Q: The target is a DUF5340 domain-containing protein from Cyanophyceae: MSAQQNSSLPVPLPSTIHYEVPLRILEQKTMKAIPIRGSQQQLVHELMVTLRKAVAQQKRLEETFEQAGLPIEHHWSVETIAGEKPSPPQ

The starting nanobody, numbered sequentially along its chain, is: QVQLVEYGGGSVQAGGYLRLSCVASGSNLKLYYEGWYRQAPGKERELVASIDSYGYTDYADSVKGRFTISRDNAKNTVYLQMNSLKPEDTAVYYCAASSSVSLTDLYWGQGTQVTVSS

A model of the two together, with the target as the first chain:
Amino acid sequence: MSAQQNSSLPVPLPSTIHYEVPLRILEQKTMKAIPIRGSQQQLVHELMVTLRKAVAQQKRLEETFEQAGLPIEHHWSVETIAGEKPSPPQ
Amino acid sequence: QVQLVEYGGGSVQAGGYLRLSCVASGSNLKLYYEGWYRQAPGKERELVASIDSYGYTDYADSVKGRFTISRDNAKNTVYLQMNSLKPEDTAVYYCAASSSVSLTDLYWGQGTQVTVSS
Repeated sequence: MSAQQNSSLPVPLPSTIHYEVPLRILEQKTMKAIPIRGSQQQLVHELMVTLRKAVAQQKRLEETFEQAGLPIEHHWSVETIAGEKPSPPQ
Repeated sequence: QVQLVEYGGGSVQAGGYLRLSCVASGSNLKLYYEGWYRQAPGKERELVASIDSYGYTDYADSVKGRFTISRDNAKNTVYLQMNSLKPEDTAVYYCAASSSVSLTDLYWGQGTQVTVSS
């Protein structure tokens, strides 16, 4: 019964941890390098909010795959995915 | 580990006000995000107000101009001042916090009921 819901290959997705690096740069470096309470600081804040929303949206997407019985796999680089492309026929 | 406890919920007439507080405790209280969420019966939990480590605030459109989030770092406490309350604001209000900038690990309080009667 459960075997009818299986996929032979997991759905590859970026890890949500990958959003940590740009968010840390924005929060710990970019915000400190610009005038406090200026319009630029507000724009950086809005960018951080957008990235956080993207994380939440991916978590929602992952939930839909799980509910559909599609396993997921978090990838750390595109090169790993590229190395899995089909080989030429023998 | 972080514990969050909400205070200040209750019942109030439309047009009234309430002030919620959320006290954080635990080891290594390094929080990059604190916020208030609410959930009405049969609805998804939604963001109401948030404050980041730089003091920037964000509000849901439905509460802008009526609610104010603030933080007292010395007391590890976040407040939500709710003015001009409407029956639509009736919900369980939850405090949330994160020790990650991406909000991948949210800590949650137990929730406090806010009821606004017309």

A: All structures here are models, so every effect on binding is a prediction, not a measurement.

Q: The first step makes Tyr54→Arg and Asp58→Leu in the binder's CDR2. The starting design has no reliable pose, so neither residue has known contacts. Is the pair likely to harm binding?

A: Yes, likely harmful. The variant has no reliable pose either, so contacts cannot explain the decline. The start remains the working design.

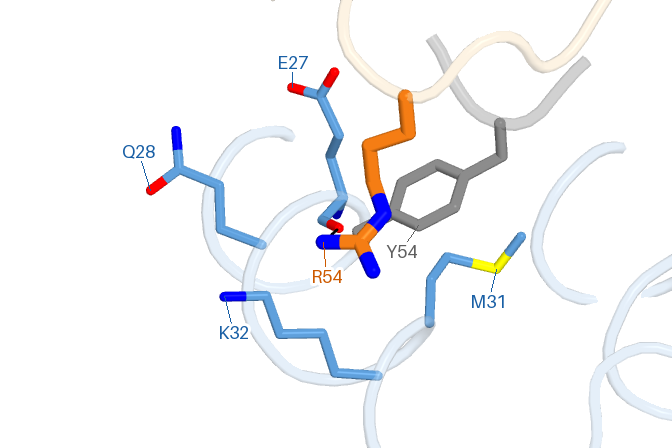
Tyr54→Arg, with the old side chain gray, the new one orange, and target Glu27, Gln28, Met31 and Lys32 blue. These views use one predicted model apiece and draw its polar contacts as dashes; the text goes by what most predictions agree on, which may be fewer bonds.

Q: Do Asp58→Ser in CDR2 and Ser100→Thr in CDR3, again without known contacts, improve predicted binding, or are they a liability?

A: They improve it, and both enter the working design. A pose emerges in which Ser58 grazes target His45, Glu46 and Val49, while the Thr100 backbone hydrogen-bonds to target Arg24. Removing a negative charge near Glu46 may help, though neither replacement is isolated.

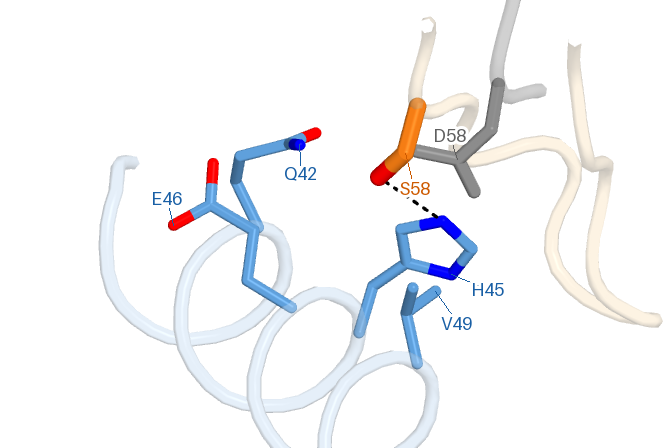
Asp58→Ser beside target Gln42, His45, Glu46 and Val49.

Q: Binder Asp52, in CDR2, rests against target His45 and hydrogen-bonds to it. True or false: Asp52→Trp would outperform the working design.

A: False, it is predicted to underperform badly, and no clear pose survives. Tryptophan probably crowds a spot suited to a short hydrogen-bond acceptor. Asp52 stays.

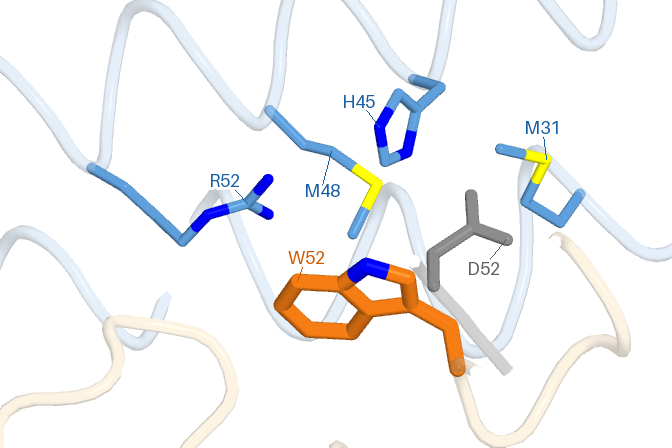
Asp52→Trp near target Met31, His45, Met48 and Arg52.

Q: In CDR1, Tyr32 lies against target Glu27. How does Tyr32→Trp alter the modelled interaction?

A: It is greatly diminished, and the replacement is dropped. The binder's placement becomes uncertain. The larger ring may fit poorly among its present neighbors, but no contacts confirm that.

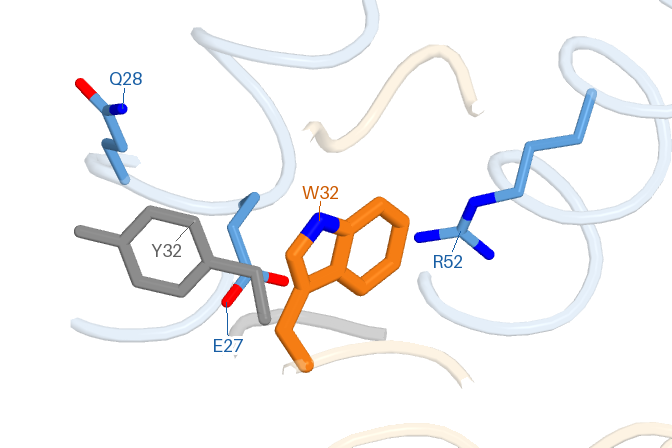
Tyr32→Trp near target Glu27, Gln28 and Arg52.

Q: In CDR3, Ser98 brushes target Arg52 and Ser102 hydrogen-bonds to target Glu20. Which direction does predicted binding move with Ser98→Thr and Ser102→Gln?

A: Sharply downward, with no dependable pose, so both serines stay. Either larger side chain might displace the loop, and glutamine may be too long to preserve the bond to Glu20.

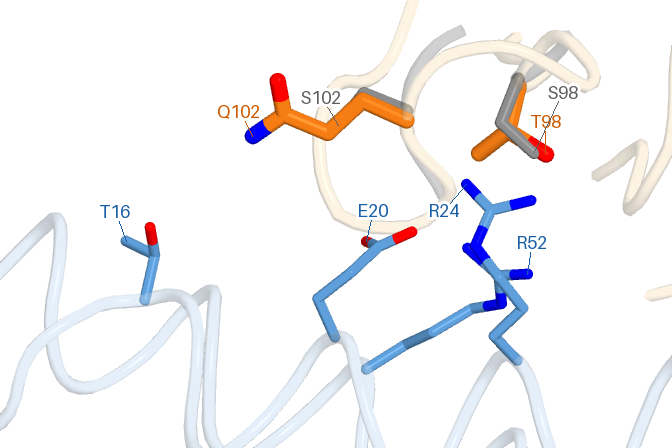
Ser98→Thr and Ser102→Gln near target Thr16, Glu20, Arg24 and Arg52.

Q: CDR2's Tyr56 packs against target Met31, Gln41, Gln42 and His45, and hydrogen-bonds to Gln41. Is Tyr56→Ser predicted to strengthen or weaken binding?

A: To weaken it greatly, leaving no settled pose. Serine keeps a hydroxyl but presumably cannot cover the surface that the ring spans. The working design is unchanged.

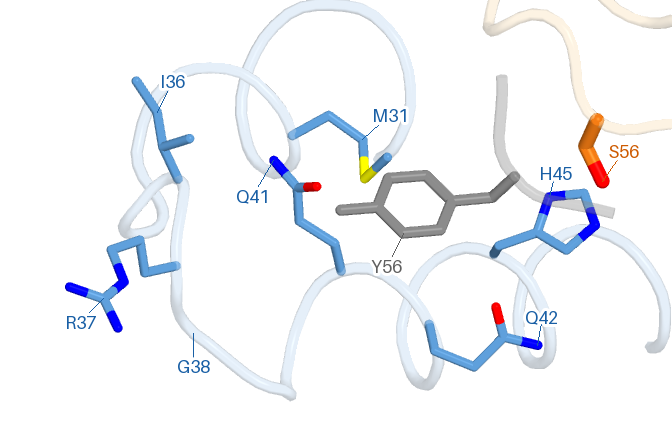
Tyr56→Ser near target Met31, Gln41, Gln42 and His45.

Q: In CDR3, the Val101 backbone hydrogen-bonds to target Arg24. Leu103 makes backbone bonds to target Glu20 and Arg52 and sits against Leu23 and Arg24, while Asp105 forms a salt bridge with target Lys59. Are Val101→Leu, Leu103→Val and Asp105→Asn likely to be harmful?

A: Yes, likely very harmful, and none is kept. The pose is no longer trustworthy. Asparagine cannot form the salt bridge and valine reaches less far than leucine, but the blame cannot be apportioned.

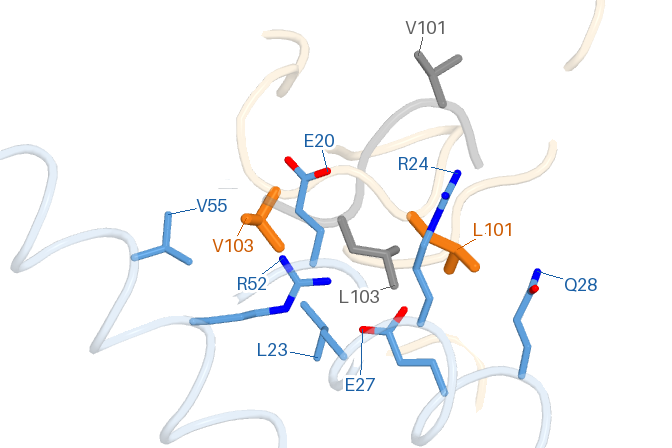
Val101→Leu and Leu103→Val near target Glu20, Leu23, Arg24 and Arg52.

Q: Binder Tyr56 contacts target Met31, Gln41, Gln42 and His45, and CDR3's Leu106 just reaches target Arg52. Do Tyr56→Lys and Leu106→Phe improve binding, or are they a liability?

A: They are a large predicted liability and are discarded. The model cannot place this variant with confidence. A flexible, charged lysine is probably a poor substitute for a flat ring, although Phe106 could also contribute.

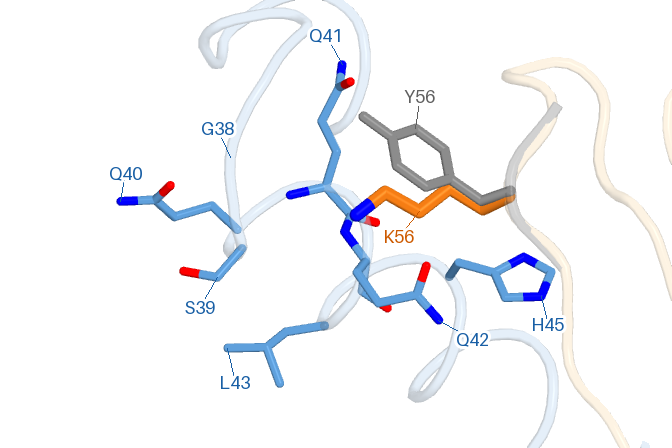
Tyr56→Lys, laid onto the earlier design's pose, near target Gly38, Gln41, Gln42 and His45.

Q: Binder Tyr54 hydrogen-bonds to the backbone of target Glu27 and leans on Met31. Tyr56 covers its patch from Met31 to His45, and Ser58 lightly contacts His45, Glu46 and Val49. True or false: Tyr54→Phe, Tyr56→Val and Ser58→Asp together would outperform the working design.

A: False, they are predicted to underperform, with no firm pose, and are dropped. Losing the hydroxyl at 54, losing the ring at 56 or returning an acid near target Glu46 could each be responsible.

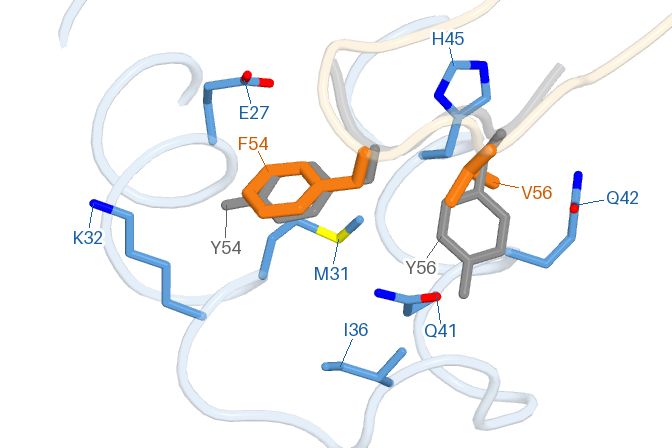
Tyr54→Phe and Tyr56→Val near target Glu27, Met31, Gln41 and His45.

Q: CDR1's Tyr33 lies against target Arg52, and Ser58 skims target His45, Glu46 and Val49. How do Tyr33→Trp and Ser58→Thr alter the modelled interaction?

A: It is severely diminished, so neither is retained. Both add bulk, which may not fit against this target helix, but without a credible pose the cause stays open.

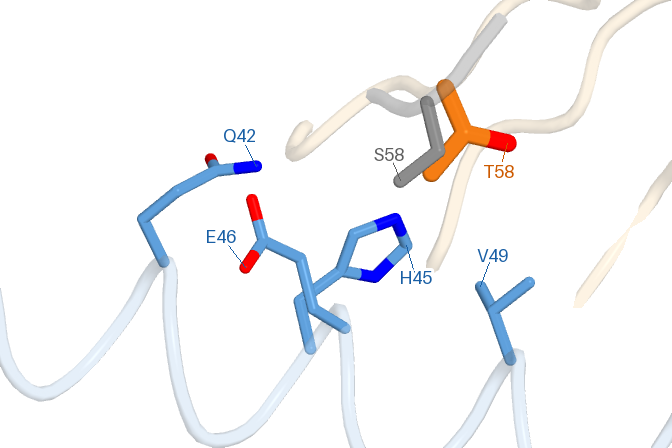
Ser58→Thr beside target Gln42, His45, Glu46 and Val49.

Q: Which direction does predicted binding move with Tyr56→Phe, given that the tyrosine packs against target Met31, Gln41, Gln42 and His45 and hydrogen-bonds to Gln41?

A: Upward, and Phe56 joins the working design. The hydrogen bond goes, but the ring keeps its packing partners and adds target Arg37. Binder Tyr54 also gains a backbone bond to Arg37. Taken with the serine result, this suggests that the ring matters here and the hydroxyl is dispensable.

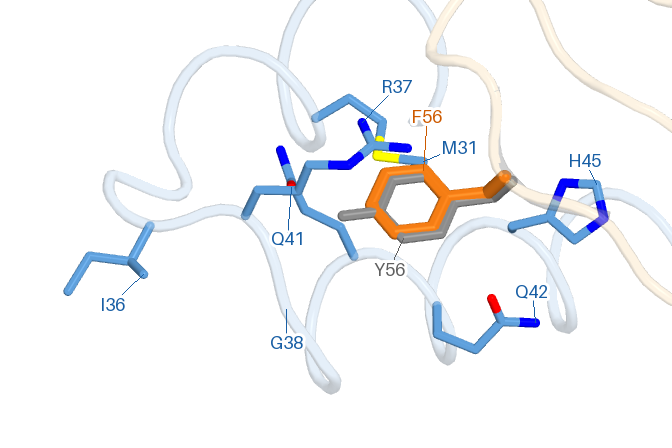
Tyr56→Phe among target Met31, Arg37, Gln41, Gln42 and His45.

Q: Binder Tyr32 rests on target Glu27, and the Thr100 backbone bonds to target Arg24. Leu103 packs against target Leu23 and Arg24, with backbone bonds to Glu20 and Arg52. Are Tyr32→Trp, Thr100→Asp and Leu103→Ile predicted to strengthen or weaken binding?

A: To strengthen it, and all three carry forward. Trp32 spreads across Arg24, Glu27 and Gln28, and Asp100 keeps the backbone bond to Arg24. Ile103 now packs against Glu20 instead of bonding to it, and retains the other contacts. Binder Val101 and Thr104 lose backbone bonds to Arg24 and Glu20, respectively.

Broader packing may outweigh those losses, and an acid may suit the neighborhood of Arg24. Since Trp32 alone fared badly earlier, its value seems to depend on the surrounding residues.

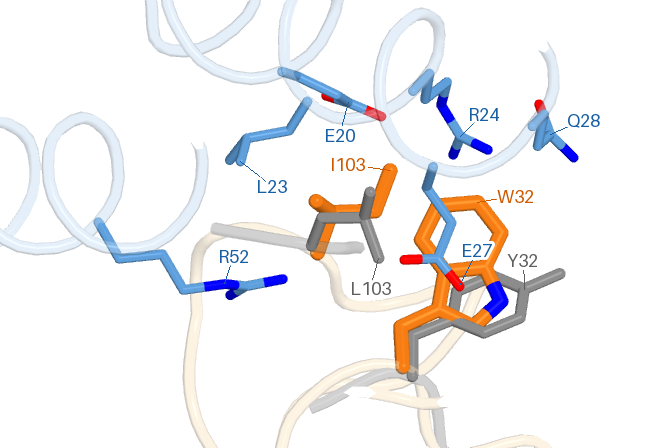
Tyr32→Trp and Leu103→Ile against target Glu20, Leu23, Arg24, Glu27 and Gln28.

Q: Trp32 covers target Arg24, Glu27 and Gln28, and Ser58 now hydrogen-bonds to target His45 through both backbone and side chain. Are Trp32→Ala and Ser58→Glu likely to be harmful?

A: Yes, likely very harmful, so both are rejected. Ala32 only grazes target Glu27 and Arg52. Glu58 gives up the His45 bonds and presses against target Glu46 and Val49. Lost packing and neighboring negative charges probably both cost something, even though binder Val101 regains its backbone bond to Arg24.

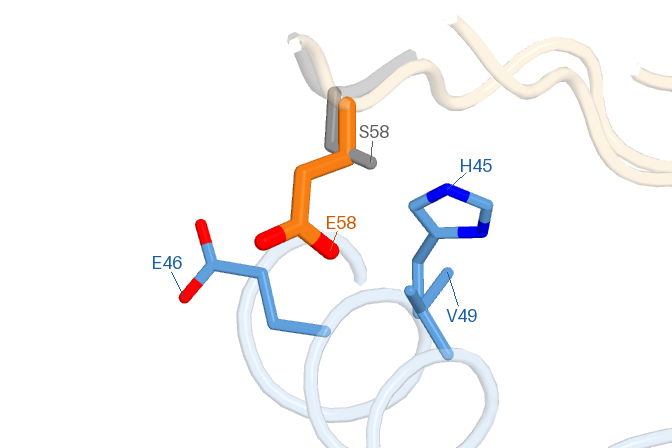
Ser58→Glu beside target His45, Glu46 and Val49.

Q: CDR2's Gly55 makes slight contact with target Arg37. CDR3's Thr104 packs against target Glu20 and Val55, with a backbone bond to Lys59. Do Gly55→Asp and Thr104→Phe improve binding, or are they a liability?

A: They are a serious predicted liability, with no convincing pose, and are left out. Glycine may permit a turn that aspartate strains, or phenylalanine may overfill the threonine's space.

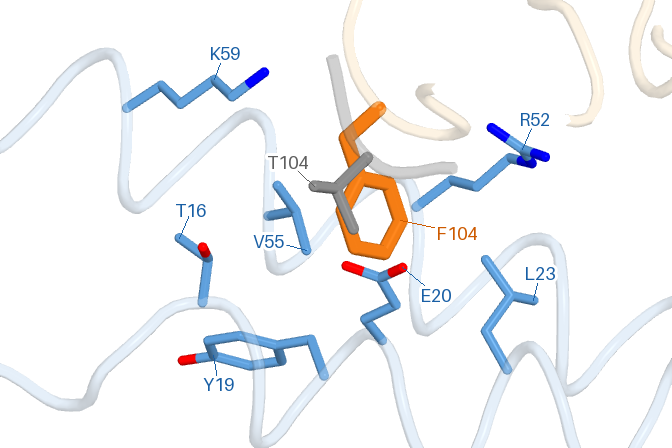
Thr104→Phe near target Tyr19, Glu20, Val55 and Lys59.

Q: CDR2's Ser50 brushes target His45 and Val49, and Leu106 brushes target Arg52 and Lys59. Tyr54 packs against target Glu27, Met31 and Lys32, bonding to the Glu27 backbone and, through its own backbone, to Arg37. True or false: Ser50→Ala, Tyr54→Phe and Leu106→Phe would outperform the working design.

A: False, they are predicted to fall far short and are not adopted. The pose becomes uncertain. Phe54 lacks the hydroxyl that bonds to Glu27, a plausible cause, though the other replacements cloud the picture.

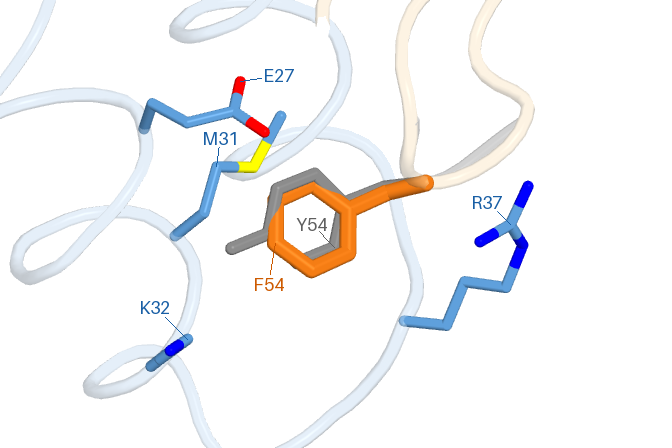
Tyr54→Phe, laid onto the earlier design's pose, near target Glu27, Met31, Lys32 and Arg37.

Q: How does Tyr54→Leu alone alter the modelled interaction, given the tyrosine's contacts with target Glu27, Met31, Lys32 and Arg37?

A: It is greatly diminished, with no reliable pose, so Tyr54 stays. Leucine offers neither ring nor hydroxyl. Variants carrying phenylalanine or arginine here also fared worse, albeit with other replacements, so the site probably favors both features together.

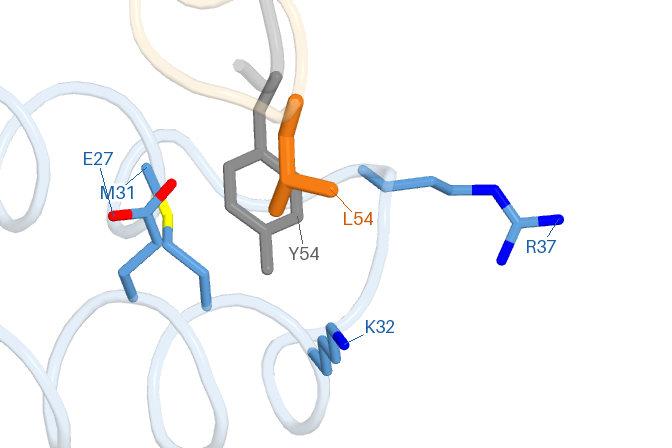
Tyr54→Leu near target Glu27, Met31, Lys32 and Arg37.

Q: Which design comes out best overall?

A: The working design with Tyr32→Trp, Tyr56→Phe, Asp58→Ser, Ser100→Asp and Leu103→Ile relative to the start. It is predicted to bind far better than the start, with moderate confidence in its interface.

Its sequence is: QVQLVEYGGGSVQAGGYLRLSCVASGSNLKLWYEGWYRQAPGKERELVASIDSYGFTSYADSVKGRFTISRDNAKNTVYLQMNSLKPEDTAVYYCAASSDVSITDLYWGQGTQVTVSS

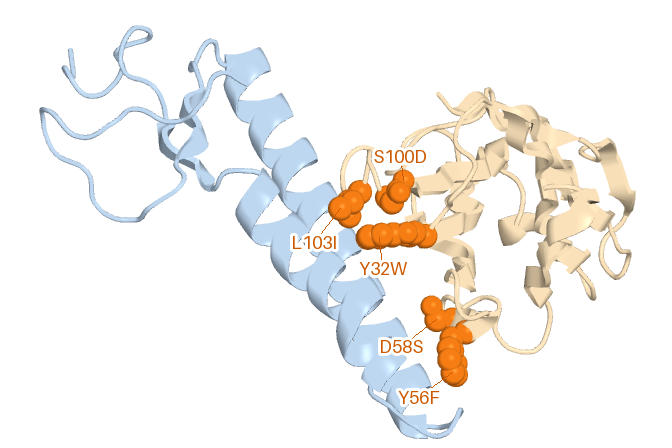
The final complex, with the target pale blue, the binder pale orange and side chains that differ from the start as orange spheres.

Q: What does this target want from a binder?

A: The predictions favor aromatic rings against its helices. Binder Phe56 covers the patch around target Met31 and His45, Tyr54 combines packing with a bond to the Glu27 backbone, and Tyr33 meets Arg52. Trp32 spans Arg24 to Gln28, but is favored only in the later design with Phe56, Asp100 and Ile103.

They also favor short polar residues at binder 52 and 58 to bond with target His45. In CDR3, Ser98 bonds to target Arg52, the Asp100 backbone meets Arg24, and compact Ile103 and Thr104 pack around Glu20. Binder Asp105 and framework Glu44 form salt bridges with target Lys59 and Arg60, although neither is tested alone.

The predictions argue against tryptophan at binder 52 and against giving up the rings at 54 or 56. Less certainly, because these come from combined replacements, they disfavor an acid at 58 near target Glu46 and extra bulk at 33, 98, 102, 104 or 106.